Mutating a nanobody against a DUF2007 domain-containing protein

The target was a DUF2007 domain-containing protein from a Flavobacteriales bacterium.

Target sequence: MGNWTLIFSAGSPHEAEMVRGRLEEHGINAVVMDQGSRLYPPLADVGVYVEPDHAVRAMHILRNSSEA

Starting nanobody, numbered sequentially rather than by an antibody scheme: QVQLVESGGGSVQAGGSLRLSCAASGKISSFVAVGWFRQAPGKEREGVAALSIGDGRTYYADSVKGRFTVSLDNAKNTVYLQMNSLKPEDTALYYCAATRIVVLDGLDEDEYDYWGQGTQVTVSA

Predicted complex (target, then binder):
């Protein structure tokens, strides 16, 4: 998972898996990873990551769904 | 679930300074971006400043560059908007907004899902 990029910061592992599943339904491989307290100010405990060339499409999918 | 609350608004004379605060009921760092927006009476809401928490990138409207600074204090669970050299045209209701989805343009209100109710800033000549 060398250069995958963060797309969504989840409040729980369950939420992250739901987002990952949504992205995979649309053909986007996604990975859930623990973010913890790391290099920058800590993000949420769990993040959803995608390959960089899918990032814009992933953002679009998630934003269209969250407004329902 | 998550609520955003702005504070620090008030009245000030032109040339003065104010610092706005945005606090969240949950961890502010659970968002990937926090933005400040403002709406003057009879005008459309516009983006003012934003912070992408994950990479530290900042966004500023041209009208506030050099005068406003957005920052995060993780220990206090708060995002600030420091407003210096205030002008009468900065008078508006200022909103804090946040999202958990990475932003492309931090000043585009359509990218933000969570909104506060606003704090009034009034700058008199």
């Amino acid at each position: 998972m060398g250069n995958w990029t963060l797309i969504f910061s989840a409040g729980s592992p369950h939420e992250a898996e739901m987002v990952r599943g949504r992205l995979e339904e649309h053909g986007i491989n996604a990975v859930v990873m623990d973010q913890g307290s790391r290099l920058y100010p800590p993000l949420a405990d769990v993040g959803v990551y995608v390959e960089p060339d899918h990032a814009v499409r992933a953002m679009h999918i998630l934003r269209n769904s969250s407004e329902a | 679930q998550v609520q955003l609350v702005e504070s620090g608004g008030g009245s000030v004379q032109a040339g003065g300074s104010l610092r706005l605060s945005c606090a969240a009921s949950g961890k502010i760092s659970s968002f990937v971006a926090v933005g400040w927006f403002r709406q003057a009476p009879g005008k459309e809401r516009e983006g003012v400043a934003a912070l992408s928490i994950g990479d530290g990138r900042t966004y500023y409207a041209d009208s506030v560059k050099g005068r406003f600074t957005v920052s995060l204090d993780n220990a206090k669970n708060t995002v600030y908007l420091q407003m210096n050299s205030l002008k009468p045209e900065d008078t508006a209701l200022y909103y804090c907004a946040a999202t958990r989805i990475v932003v492309l343009d931090g000043l585009d209100e359509d990218e933000y899902d969570y909104w506060g109710q606003g704090t009034q800033v009034t700058v008199s000549a």

All structures and binding outcomes here were predictions, computed rather than measured.

1. The first step was S30K+R100I. The nanobody's S30, in CDR1, had a backbone hydrogen bond to the target's S9. Its R100, in CDR3, lay against the target's F8 and S9, paired backbones with S9 and formed a salt bridge with E15. The calculation disfavored the pair relative to the starting design, and gave no reliable picture of the complex. Losing the salt bridge was a plausible cause, but the effects of the two mutations could not be separated.

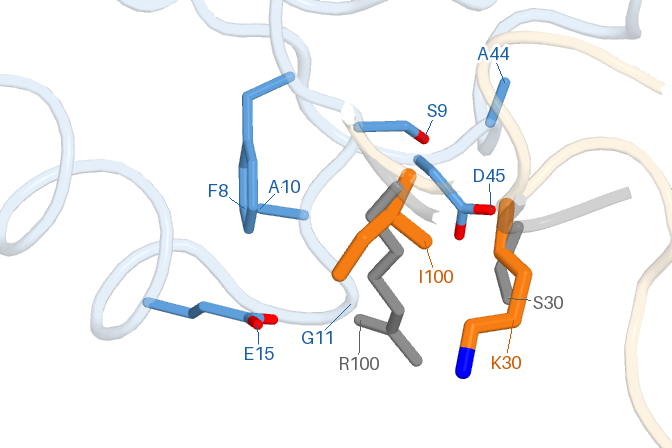
S30K+R100I near target residues F8, S9 and E15, with old side chains in gray, new ones in orange and the target's residues in blue. In every panel, a dashed line is a polar contact in that particular model; a bond that most other predictions lack is treated as absent in the text.

2. Again from the starting design, L104R replaced a CDR3 leucine that rested on the target's helical residues V56 and M59. Predicted affinity was essentially unchanged, and the leucine stayed. Arginine touched the same two residues, so the hydrocarbon stem of its side chain probably stood in for leucine while its charged tip could remain in water.

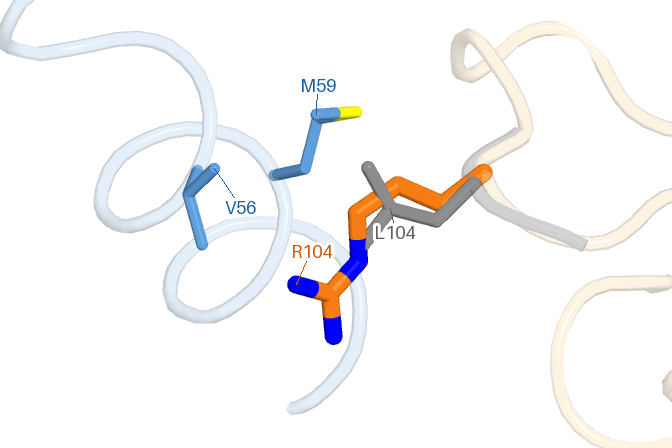
L104R beside the target's V56 and M59.

3. G54V put a side chain on a CDR2 glycine that had no consistent contact with the target. The mutation was predicted to boost binding and became part of the best design so far. The valine settled against L6, on a strand of the target. The gain likely came from burying two hydrophobic side chains together where glycine had offered nothing to cover the leucine.

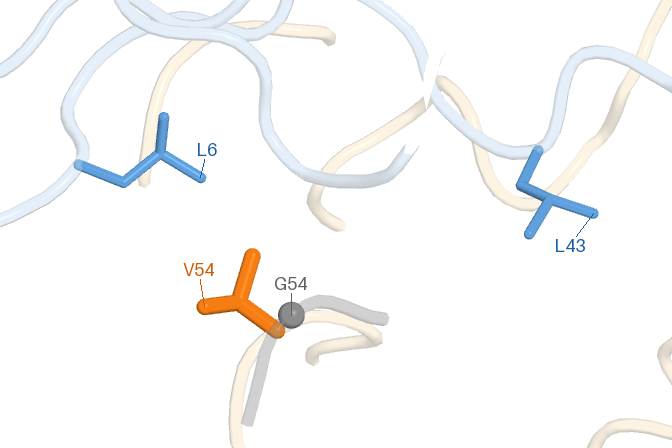
G54V with target residues L6 and L43.

4. The next step, V32R, changed a CDR1 valine that only grazed the target's L6 and S9. Predicted affinity was much lower than for the G54V design, and valine was retained. The mutant could not be placed on the target with any certainty. A long, charged side chain may have been hard to accommodate beside the hydrophobic L6, even though the residue it replaced made little contact.

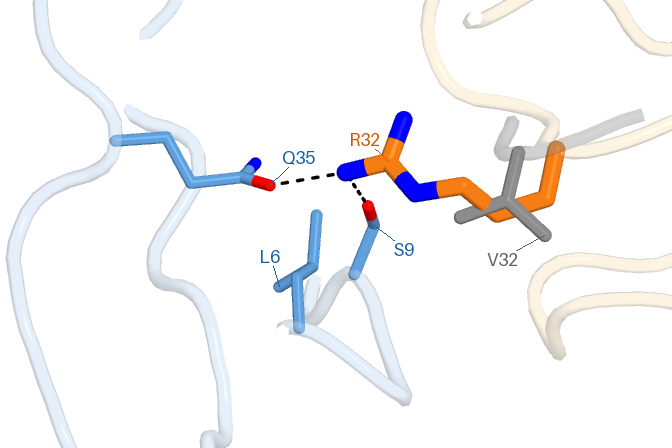
V32R with the target's L6, S9 and Q35.

5. R100T changed only the CDR3 arginine that lay along the target's F8 and S9 and paired its charge with E15. This was strongly disfavored by the calculation and was dropped. No dependable binding geometry emerged. Threonine is short and neutral, so it presumably gave up both the salt bridge and much of the packing supplied by arginine's long side chain.

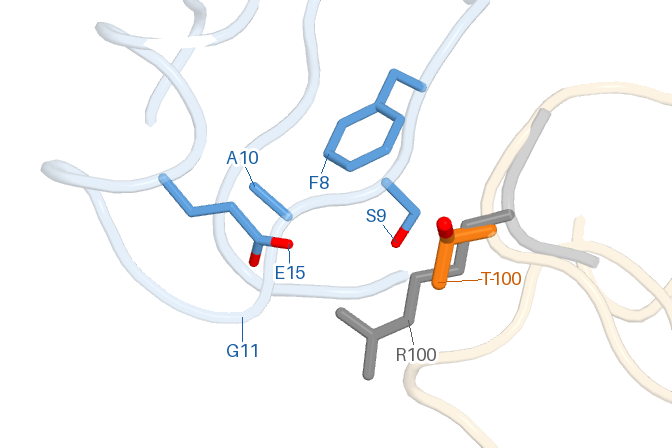
R100T near F8, S9 and E15 of the target.

6. Further along CDR3, E111I replaced a glutamate that leaned on the target's R63 and held it through a salt bridge and a backbone hydrogen bond. The mutation was predicted to diminish binding greatly, so glutamate stayed. The modelled complex was too uncertain to show new contacts. A likely explanation was that isoleucine put a nonpolar group beside a positive charge that had previously had an acidic partner.

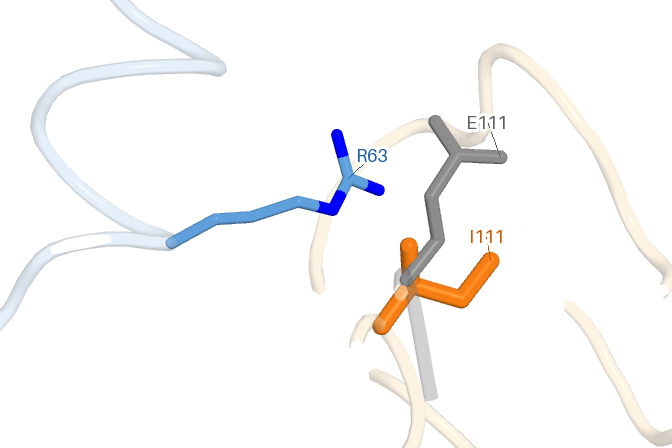
E111I beside the target's R63.

7. S30T+V103L combined two conservative mutations. The nanobody's S30 had its backbone hydrogen bond to the target's S9, while V103 in CDR3 just brushed the target's R63. Predicted affinity came out lower, and neither mutation was kept. T30 preserved the hydrogen bond and L103 touched R63 as lightly as valine had, so the contacts did not explain the loss.

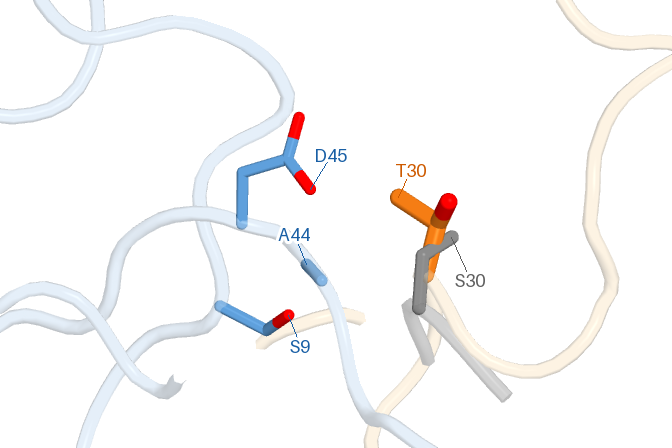
S30T with target residues S9, A44 and D45.

8. R100L put a hydrophobic residue in place of the arginine that contacted the target's F8, S9 and E15. The calculation disfavored it, leaving the G54V design as the best design so far. No trustworthy arrangement of the two proteins was found. Leucine can in principle pack against a phenylalanine, so the result suggested that hydrophobic bulk could not replace arginine's reach and positive charge.

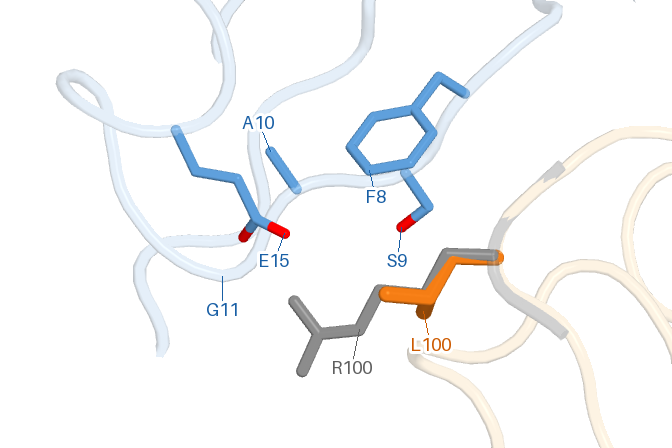
R100L near the target's F8, S9 and E15.

9. V102Y enlarged a CDR3 valine that touched both I7 on the target's strand and M59 on its helix. The valine also paired backbones with I7 and had a backbone hydrogen bond to the target's R63. Predicted affinity was much higher, and the mutation was carried forward with G54V. Tyrosine kept all those contacts and extended to the target's T5 and A55, while the nanobody's T99 gained a hydrogen bond to R63. The aromatic ring probably filled space between strand and helix that valine had been too small to occupy.

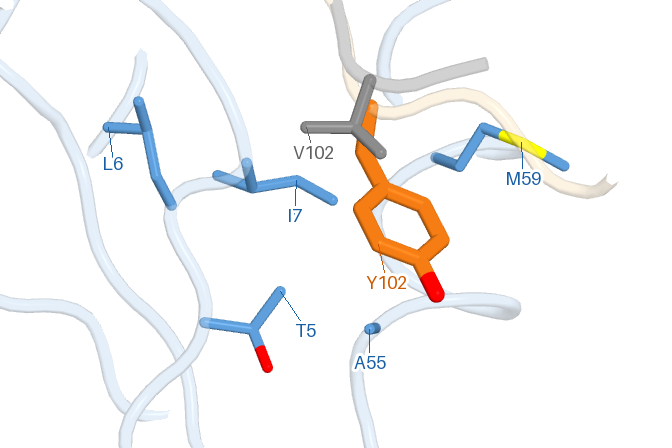
V102Y among target residues T5, I7, A55 and M59.

10. Y102L then exchanged that tyrosine, which spanned the target's T5, I7, A55 and M59, for an aliphatic side chain. This step was predicted to diminish binding, and tyrosine remained. Leucine maintained the backbone hydrogen bonds to the target's I7 and R63, but its packing shrank to I7 alone. That supported the idea that the ring's size and shape mattered, beyond simple hydrophobicity.

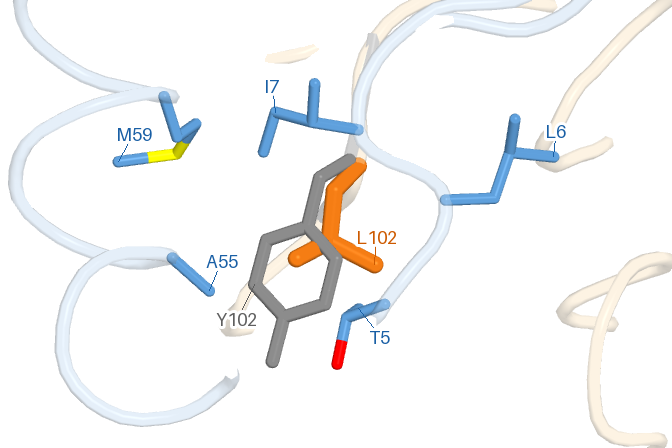
Y102L with the target's T5, I7, A55 and M59.

11. I101H+Y102R altered adjacent CDR3 residues. I101 had nestled among the target's F8, M59, L62 and R63, with a backbone hydrogen bond to R63, and Y102 had covered the neighboring patch around I7. The pair was heavily disfavored by the calculation and was discarded. How this mutant might sit on the target remained unresolved. Burying polar or charged groups on this largely hydrophobic surface was probably costly, although neither mutation was tested alone.

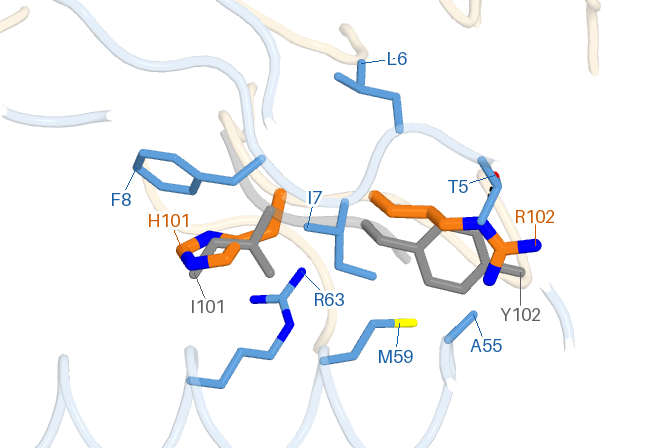
I101H+Y102R near target residues I7, F8, M59 and R63.

12. V32L+Y102W lengthened the CDR1 valine that skimmed the target's L6 and S9, and enlarged the ring that lay on its T5, I7, A55 and M59. Together the mutations were predicted to boost binding, and both joined G54V in the best design so far. L32 now packed against the target's L6, F8 and S9. W102 kept the tyrosine's contacts, including the backbone hydrogen bonds, and also reached the target's V56. Fuller hydrophobic packing at either site, or both, could have produced the gain.

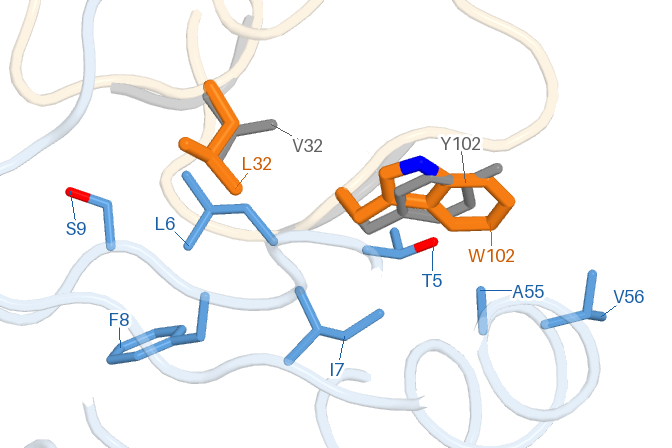
V32L+Y102W with the target's L6, I7, F8, S9, A55 and V56.

13. On this new background, R100E reversed the charge of the arginine that rested on the target's F8 and S9, hydrogen-bonded to the S9 backbone and formed the salt bridge with E15. Predicted affinity was lower, so arginine was kept. Glutamate still touched F8 and paired backbones with S9, but it brought a negative charge close to E15. Elsewhere, the nanobody's D113 gained a salt bridge with the target's R63. Trading attraction for repulsion at E15, along with the reduced contact at S9, apparently outweighed that addition.

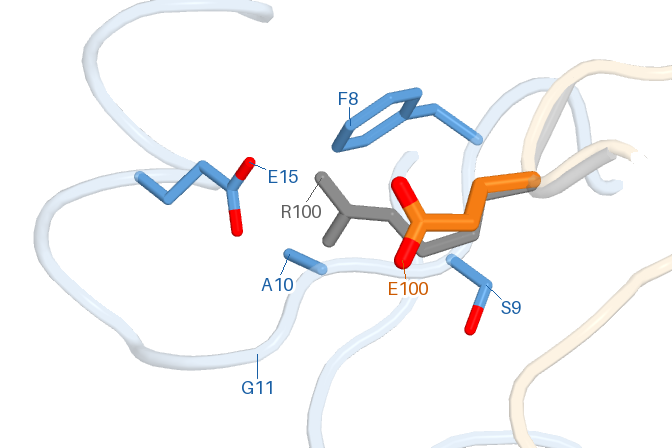
R100E beside target residues F8, S9 and E15.

14. L32I+I101T changed the CDR1 leucine lying on the target's L6, F8 and S9, together with the CDR3 isoleucine seated among its F8, M59, L62 and R63. The calculation disfavored this step by a wide margin, and it was not adopted. I32 touched the same residues as leucine had, whereas T101 kept the helix contacts but lost F8. This pointed to the smaller, more polar threonine as the likelier cause, though a cost from L32I could not be excluded.

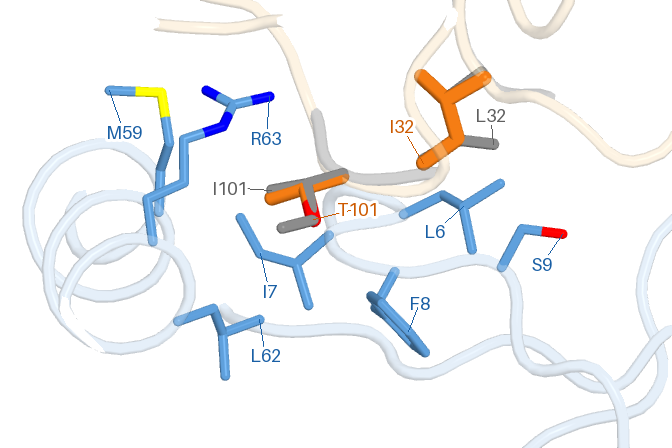
L32I+I101T with the target's L6, F8, S9, M59, L62 and R63.

15. S29Y introduced an aromatic ring at a CDR1 serine that made only glancing contact with L43 and A44 in a target loop. Predicted binding stayed about level, and serine was retained. The tyrosine lay against the target's G11, and the nanobody shifted its position on the target. The new contact may have been worth little, or may have been offset by that shift.

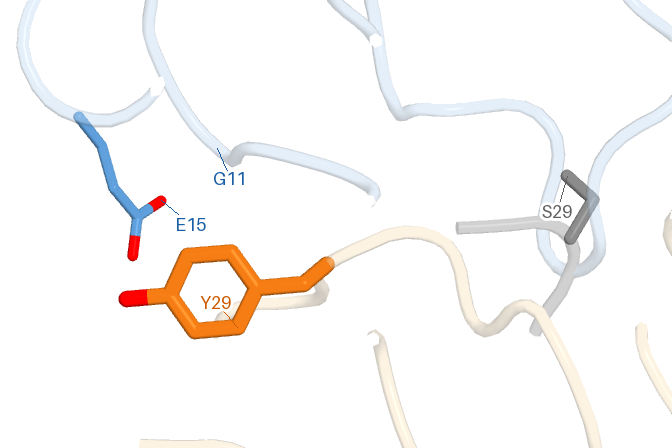
S29Y near the target's G11 and E15, with the previous nanobody superimposed on the new pose.

16. L32F+I101A enlarged the leucine that contacted the target's L6, F8 and S9, and trimmed the isoleucine that linked the target's F8 to M59, L62 and R63. Predicted affinity was far lower, and the best design so far stood. No credible binding mode was obtained. Alanine probably left a hollow in the hydrophobic center of the interface, and phenylalanine may have crowded the strand, but their shares of the loss were unknown.

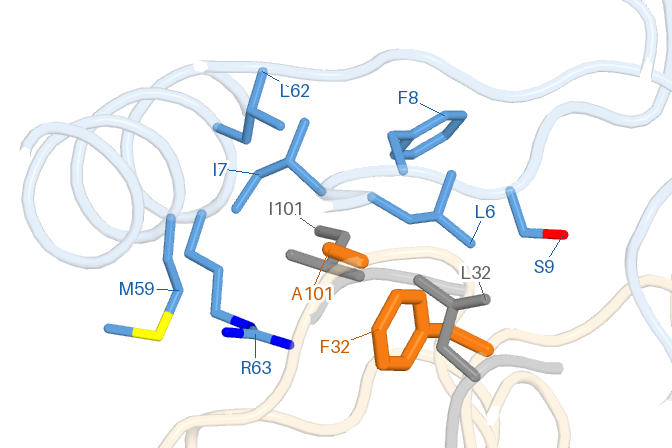
L32F+I101A among target residues L6, F8, S9, M59, L62 and R63.

The best design overall carried V32L+G54V+V102W. Its predicted affinity was much higher than that of the starting nanobody, and its interface was modelled with confidence.

Final sequence: QVQLVESGGGSVQAGGSLRLSCAASGKISSFLAVGWFRQAPGKEREGVAALSIVDGRTYYADSVKGRFTVSLDNAKNTVYLQMNSLKPEDTALYYCAATRIWVLDGLDEDEYDYWGQGTQVTVSA

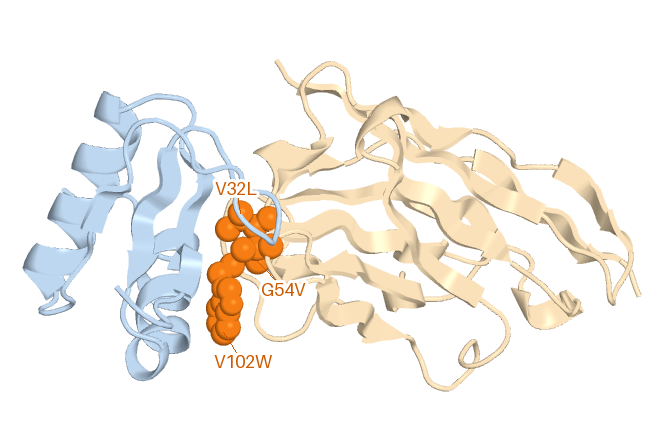
The whole final complex, with the target in pale blue, the nanobody in pale orange and the side chains of V32L+G54V+V102W as orange spheres.

The predictions favored a binder whose CDR3 paired its backbone with the target's strand at I7 and S9 while filling the hydrophobic surface between that strand and the helix. Nanobody position 102 did best with a large aromatic side chain: tyrosine gave the clearest single gain, and tryptophan appeared in the best combination. Isoleucine suited position 101, where it reached both the target's F8 and the helix. Around this center, the calculation favored moderate aliphatic side chains against the target's L6, with valine at 54 and, in company with W102, leucine at 32.

The favored designs also matched the target's charges, with R100 facing its E15 and E111 beside its R63, although the final model showed packing and a backbone hydrogen bond at E111 without the earlier salt bridge. Nanobody positions 104 and 29 each tolerated the one mutation tried, without benefit. The predictions argued against replacing R100, making 111 hydrophobic, putting arginine at 32 or removing the ring at 102. They also cautioned, from paired mutations only, against a small or polar residue at 101.